# Nanobody variants against a polyhydroxyalkanoic acid system protein

A methionine on one of the target's helices sits at the centre of the site, surrounded by side chains of the starting nanobody. The target is a polyhydroxyalkanoic acid system protein from Bdellovibrionales, possibly a single domain of it. All complexes here are computed models, and all outcomes are predictions drawn from them rather than measurements.

Target sequence: MPKFTIDHSSNHSAEEAYKKIKEFLSNDQDIRRFDPKIQCSFDDSAKCANLKGSQFKADMAVAAAGAGSKVSVTVDLPLMLTPFKGKVTETLQRKLAKYLG

Starting nanobody: QVQLQESGGGLVQAGGSLRLSCTTSGFISSDAVVSWFRQAPGEEREFVGAIRWSDGTTDYADSVEGRFTISRDNAKNTFYLQMNSLKTEDTAVYYCARFDPDEKGNLRWEDLAVWGQGTQVTVSS

A model of the two together, with the target as the first chain:
């Protein structure tokens, strides 16, 4: 399955960025509407998350970067959703900017 | 407007083979992907496999890998699912779906596709 990664830099510390990401992944209604079967798991010590939908998977990781942080999202799109890679990328970039500034 | 019609379903004994067809109408973009799904009674639709229109790249669910083959005939706007070594657990309604890079709705992932009405496949032991 094709994978791609989106990086987002944040002025929040790694700890604060991870808390915001956890709230985003736990509560975002657009994700739940898109795939009602989505399940999230979190590793608080490693500051990472795994999303498993019925048709896709994604991994999210937060790392310290100077006084801020870097959020990396790796999306594993099935072949049938690859026509929508551009829209997925744009939507993720918008959501990350919204939740992390 | 895209429309899809499946055909070729029926009753077959375990170990047998069956070939499904999916004919699609309208313009087919180079990015389009056609996918086969199946749904057994009381279960959710399950991905079976997919093929990209432009280059024939395929992907299959683990449960059917090595037994099912997807192919296309661009001249006929038709896609096929060749099912070999059939098992009773392959019994389901089989749907084809066409995923285009399109301006479509935004609710569920299923809304990104146009779906056929389905064809029944029954595998007896």
């Amino acid at each position: 399955m094709p994978k791609f990664t989106i990086d987002h830099s944040s002025n929040h510390s790694a700890e604060e960025a991870y808390k915001k990401i956890k709230e985003f992944l736990s509560n975002d209604q657009d994700i739940r509407r898109f795939d009602p079967k989505i399940q999230c798991s979190f590793d608080d010590s490693a500051k990472c998350a795994n999303l498993k939908g019925s048709q896709f998977k994604a991994d999210m990781a937060v790392a310290a970067a100077g006084a801020g942080s870097k959020v990396s999202v790796t999306v594993d799109l099935p072949l049938m959703l690859t026509p929508f890679k551009g829209k997925v990328t744009e939507t993720l970039q918008r959501k990350l900017a919204k939740y992390l500034g | 407007q895209v429309q899809l019609q499946e055909s070729g379903g029926g009753l077959v004994q375990a170990g047998g083979s069956l070939r499904l067809s999916c004919t699609t109408s309208g313009f087919i973009s180079s990015d389009a992907v056609v996918s086969w799904f199946r749904q057994a009674p009381g279960e959710e639709r399950e991905f079976v496999g997919a093929i990209r229109w432009s280059d024939g790249t395929t992907d299959y669910a683990d449960s059917v890998e090595g037994r099912f083959t997807i192919s296309r005939d661009n001249a006929k706007n038709t896609f096929y699912l060749q099912m070999n070594s059939l098992k009773t657990e392959d019994t389901a309604v089989y749907y084809c779906a066409r995923f285009d890079p399109d301006e479509k709705g935004n609710l569920r992932w299923e809304d990104l596709a146009v779906w056929g009405q389905g064809t029944q496949v029954t595998v007896s032991s």

Numbering runs sequentially along each chain and follows no antibody scheme. The methionine, target M80, is initially met by binder V33, S35, F37, F47, F99 and W109. With target L79, L81, P83, F84 and F34 it forms a hydrophobic surface, bordered by the basic R33, K37 and K87. Each variant is made from the best design so far, the incumbent, and compared with it.

## 1. G105->D

G105->D in CDR3 is predicted to stabilize the complex and is carried forward. Both glycine and aspartate only graze target K87, so the contacts do not explain the gain, although attraction between the new carboxylate and the lysine is plausible.

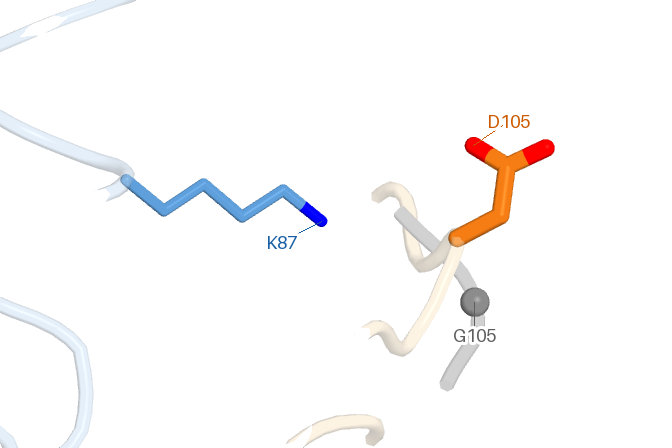
G105->D beside target K87, with the old side chain gray, the new one orange and the target blue. The close-ups each come from a single predicted structure, whose polar contacts are dashed; some don't hold up in repeat predictions, and the text doesn't count them.

## 2. L107->V and R108->N

Together, L107->V and R108->N in CDR3 are predicted to stabilize the complex, and both join the incumbent. Binder L107 rests against target R33 and shares a backbone hydrogen bond with target F34, whereas valine only skims them. Position 108 stays in marginal contact with the same residues, and asparagine also brushes target P36. Removing a positive charge near R33 may help, but neither mutation can be credited alone.

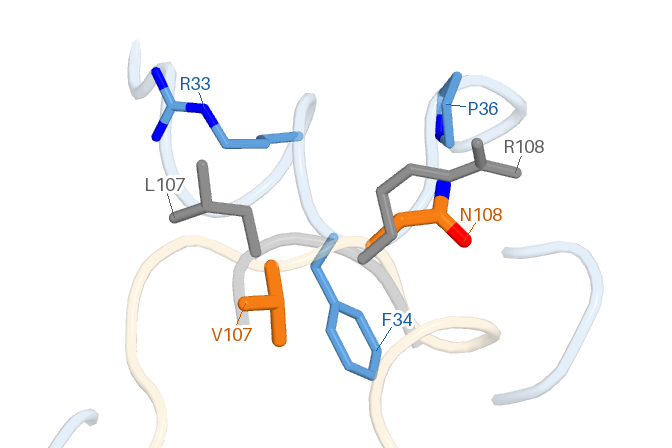
L107->V and R108->N with target R33, F34 and P36.

## 3. K104->E

The CDR3 charge reversal K104->E is predicted to destabilize the complex and is dropped. The backbone of binder K104 hydrogen-bonds to target K87, while glutamate holds no consistent contact. Binder V107 gains a backbone bond to target F34, apparently without compensating. An acid might be expected to suit K87, so the loss may reflect a shift in the loop.

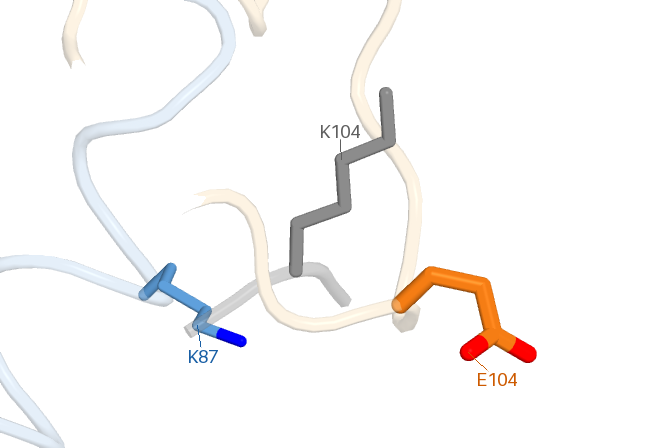
K104->E with target K87.

## 4. K104->G and D105->Q

Pairing K104->G with D105->Q is predicted to destabilize the complex, so the incumbent stands. Both positions disengage from target K87, giving up the backbone hydrogen bond from 104 and a salt bridge that D105 makes in the incumbent. Binder W109 also leaves target M80, although binder V107 gains the backbone bond to target F34. Lost charge and added flexibility could both contribute.

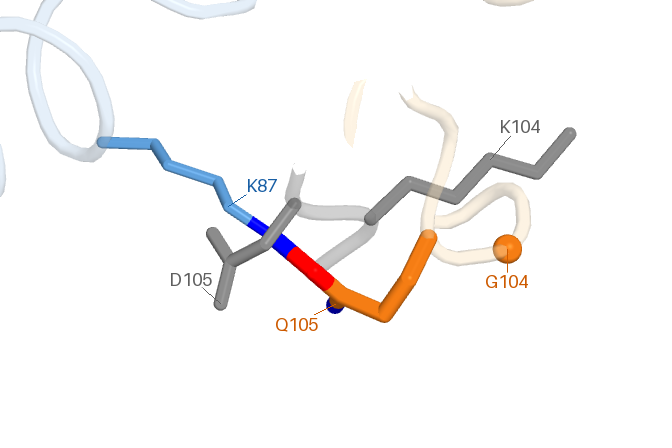
K104->G and D105->Q near target K87, with the old binder overlaid on the new pose.

## 5. F99->W

F99->W in CDR3 is predicted to stabilize the complex and is retained. Tryptophan lies against the same target residues as phenylalanine, namely M80, L81 and F84, and its larger ring probably covers this hydrophobic patch more fully. Elsewhere, binder W109 exchanges its hydrogen bond to target S54 for close packing, and binder A50 loses its contact with target L79.

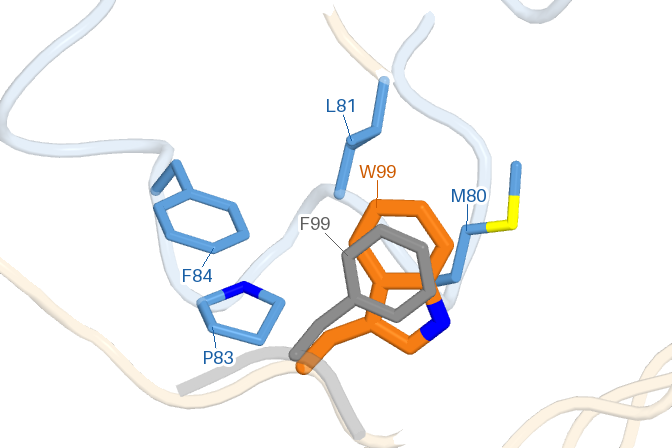
F99->W with target M80, L81, P83 and F84.

## 6. D100->I and K104->Q

The variant carrying D100->I and K104->Q in CDR3 is predicted to destabilize the complex and is set aside. Isoleucine loses the aspartate's faint contact with target P83 and F84, while position 104 remains at the fringe of target K87. Binder P101 gains target F84, and the backbone of binder E103 bonds to K87.

However, binder D105 approaches the like-charged target D30, binder E44 loses its salt bridge to target K37, and binder W109 and L112 lose packing with target S54 and F34, respectively. These scattered changes suggest a shifted interface that cannot be assigned to either mutation.

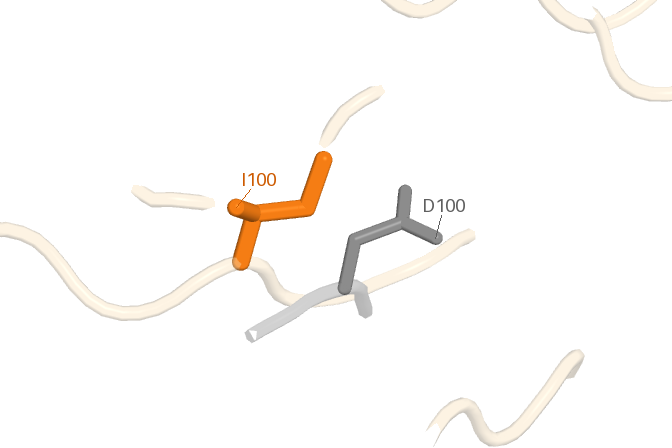
D100->I, with no target residue near enough to be drawn.

## 7. V107->F

V107->F is predicted to destabilize the complex, and valine stays. Phenylalanine replaces valine's glancing contacts with packing against target R33 and a backbone hydrogen bond to target F34, much like the original leucine. These added contacts do not account for the result. A bulky side chain may carry a cost in this part of the loop.

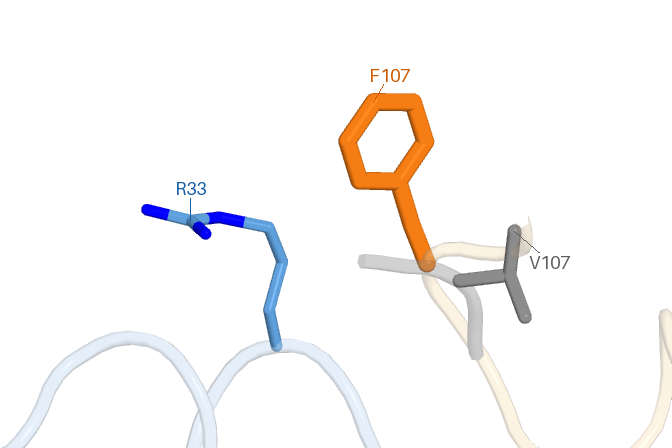
V107->F with target R33.

## 8. V33->I and W99->Y

Combining V33->I in CDR1 with W99->Y in CDR3 is predicted to destabilize the complex severely, and neither is kept. In the incumbent, binder V33 sits against target L79, M80 and P83, and binder W99 against target M80, L81 and F84. The variant cannot be placed reliably on the target, so its contacts are unknown. Reshaping two neighbours of M80 may spoil a close fit, though either mutation could be responsible.

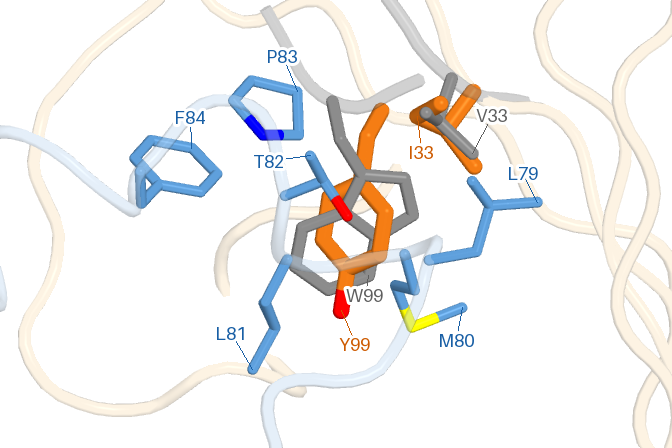
V33->I and W99->Y with target residues L79 through F84.

## 9. I51->R and E103->W

I51->R in CDR2 and E103->W in CDR3 are jointly predicted to stabilize the complex, making this variant the incumbent. Where glutamate scarcely reaches target K87, tryptophan lies against target F34, F84 and K87. An indole suits both the aromatic rings and the long lysine side chain.

Position 51 remains peripheral to target L79, but binder A50 and T57 now press against that leucine, while binder R52 leaves it to hydrogen-bond with target T82. The salt bridge from binder D105 to target K87 is lost. The aromatic contacts are a plausible source of the gain, although this variant does not separate the mutations.

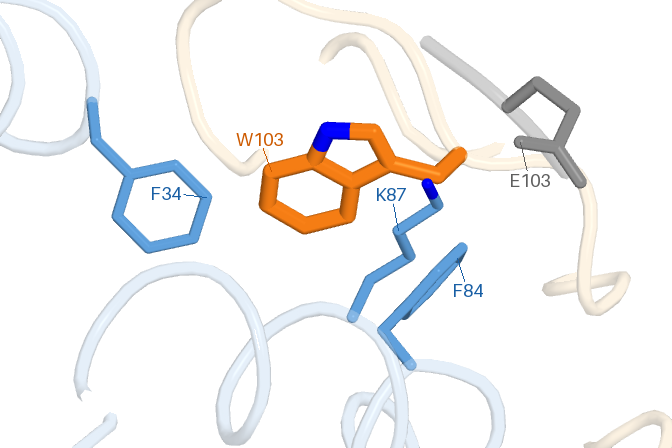
E103->W with target F34, F84 and K87.

## 10. W103->V and V107->Y

The incumbent holds against W103->V plus V107->Y, a pair predicted to destabilize the complex. Valine at 103 loses target F34 and F84 and only grazes K87. Tyrosine at 107 stays as loosely associated with target R33 and F34 as valine, and binder W109 regains its hydrogen bond to target S54. Lost aromatic packing is the likelier cause, but the tyrosine may contribute.

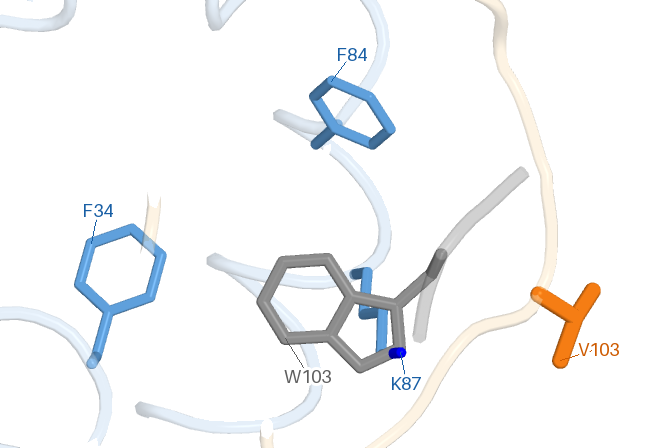
W103->V with target F34, F84 and K87.

## 11. N106->D

N106->D in CDR3 is predicted to destabilize the complex and is discarded. Asparagine hydrogen-bonds to target R33, whereas aspartate loses that bond and puts a negative charge near target D30. Binder T57 and L112 also lose packing with target L79 and F34, respectively. Repulsion and these losses appear to outweigh gains that include binder W103 reaching target V88 and a renewed salt bridge from binder D105 to target K87.

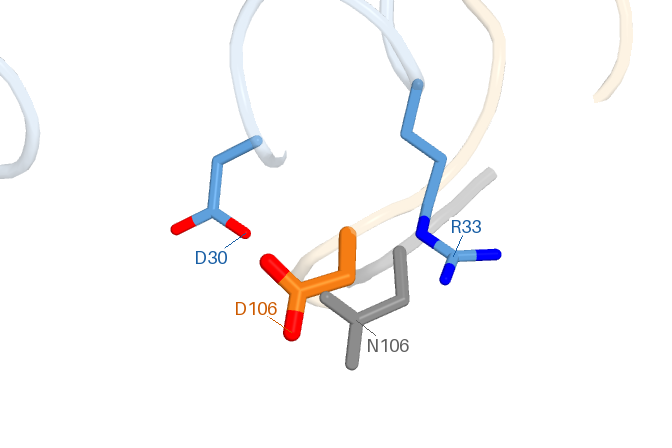
N106->D with target D30 and R33.

## 12. R51->E and N108->A

With R51->E and N108->A, predicted stability is essentially unchanged, and the incumbent remains. Position 51 only skims target L79 with either charge, and alanine at 108 keeps light contact with target R33 and F34 but not P36. Binder R52 returns from target T82 to L79, which binder T57 leaves. Unless their effects cancel, neither R51 nor N108 seems essential.

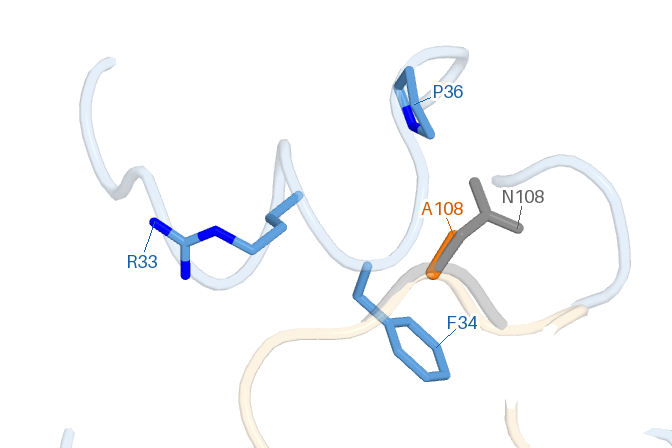
N108->A with target R33, F34 and P36.

## 13. W103->L

On its own, W103->L is predicted to destabilize the complex, so tryptophan is kept. Leucine maintains none of the packing against target F34, F84 and K87, and binder N106 loses its hydrogen bond to target R33. This variant isolates position 103 and suggests that hydrophobicity alone is insufficient without the reach of a broad ring.

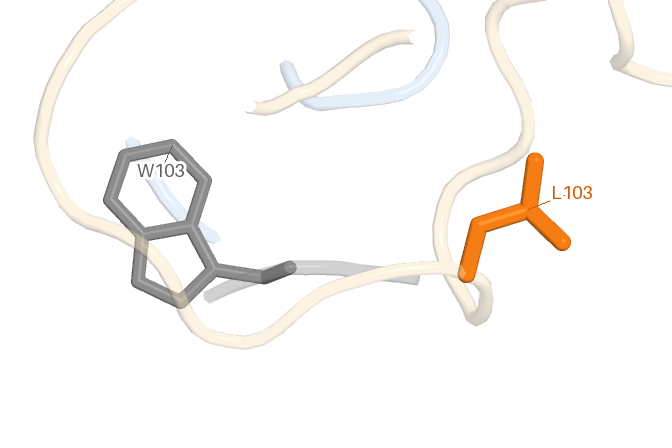
W103->L with the old binder overlaid on the new pose and no target residue close enough to draw.

## 14. W103->L and N108->H

W103->L combined with N108->H is predicted to destabilize the complex and is not adopted. Here leucine reaches target K87 but still misses F34 and F84. Histidine settles against target P36, which asparagine only brushes, yet this apparently cannot make up for the missing indole.

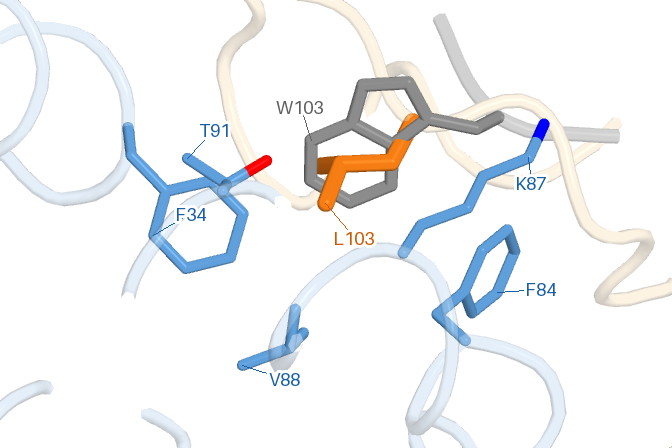
W103->L with target F34, F84, K87, V88 and T91.

## 15. D59->N

D59->N in CDR2 is predicted neither to stabilize nor to destabilize the complex appreciably, and aspartate stays. Both side chains rest against target L79. They are similar in shape and leucine is uncharged, so this contact probably depends little on charge.

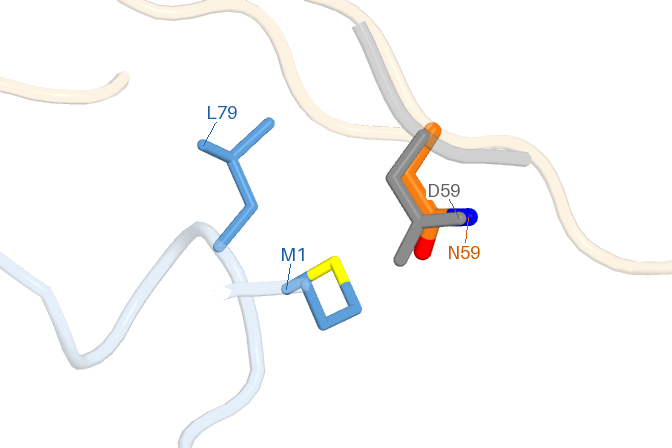
D59->N with target M1 and L79.

## 16. N108->W

N108->W is predicted to destabilize the complex greatly and is rejected. Asparagine lies at the edge of target R33, F34 and P36, while the tryptophan variant yields no dependable binding arrangement. The indole may be too large here, next to binder W109, but there are no reliable contacts to confirm this.

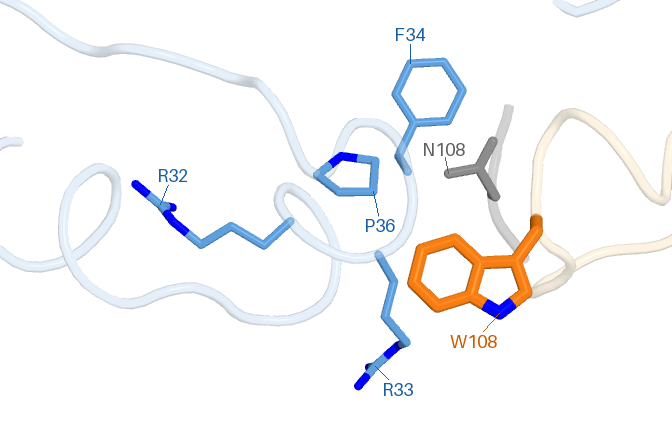
N108->W with target R32, R33, F34 and P36.

## The final design and what the target favors

The best design is variant 9, which carries I51->R, F99->W, E103->W, G105->D, L107->V and R108->N. Its interface is modelled with confidence, and its complex is predicted to be far more stable than the starting one.

Final nanobody: QVQLQESGGGLVQAGGSLRLSCTTSGFISSDAVVSWFRQAPGEEREFVGARRWSDGTTDYADSVEGRFTISRDNAKNTFYLQMNSLKTEDTAVYYCARWDPDWKDNVNWEDLAVWGQGTQVTVSS

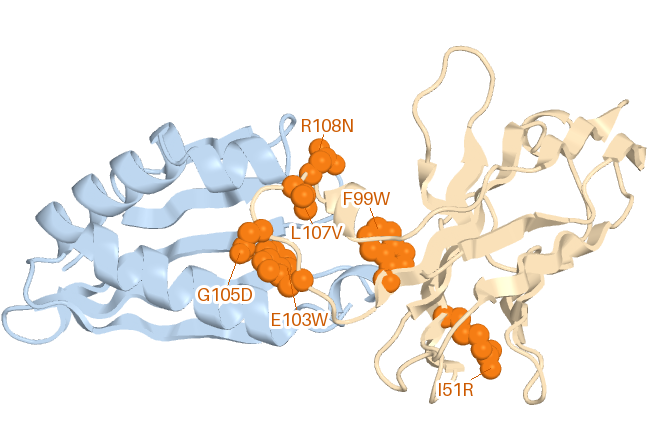
The whole final complex, with the target pale blue, the binder pale orange and side chains that differ from the start as orange spheres.

The predictions favor broad aromatic coverage of the target's hydrophobic surface. Tryptophan is preferred at binder position 99, against target M80, L81 and F84, and at 103, against target F34, F84 and K87. Binder W109 spans target F34 and M80 and bonds to the F34 backbone, with nonpolar support from binder V33, F47, P101 and L112, although none of these is mutated alone.

At the rim, the models favor a neutral asparagine at binder 106 facing target R33, aspartate over glycine at 105, lysine at 104 and a compact valine at 107. Binder E44 pairs with target K37, and binder R52 with target T82. Charge appears to matter little at binder 59 and, less certainly, at 51.

The predictions argue against a smaller aliphatic residue at binder 103, an acid at 104 or beside target D30 at 106, phenylalanine at 107, tryptophan at 108, and the combination of V33->I with W99->Y around target M80.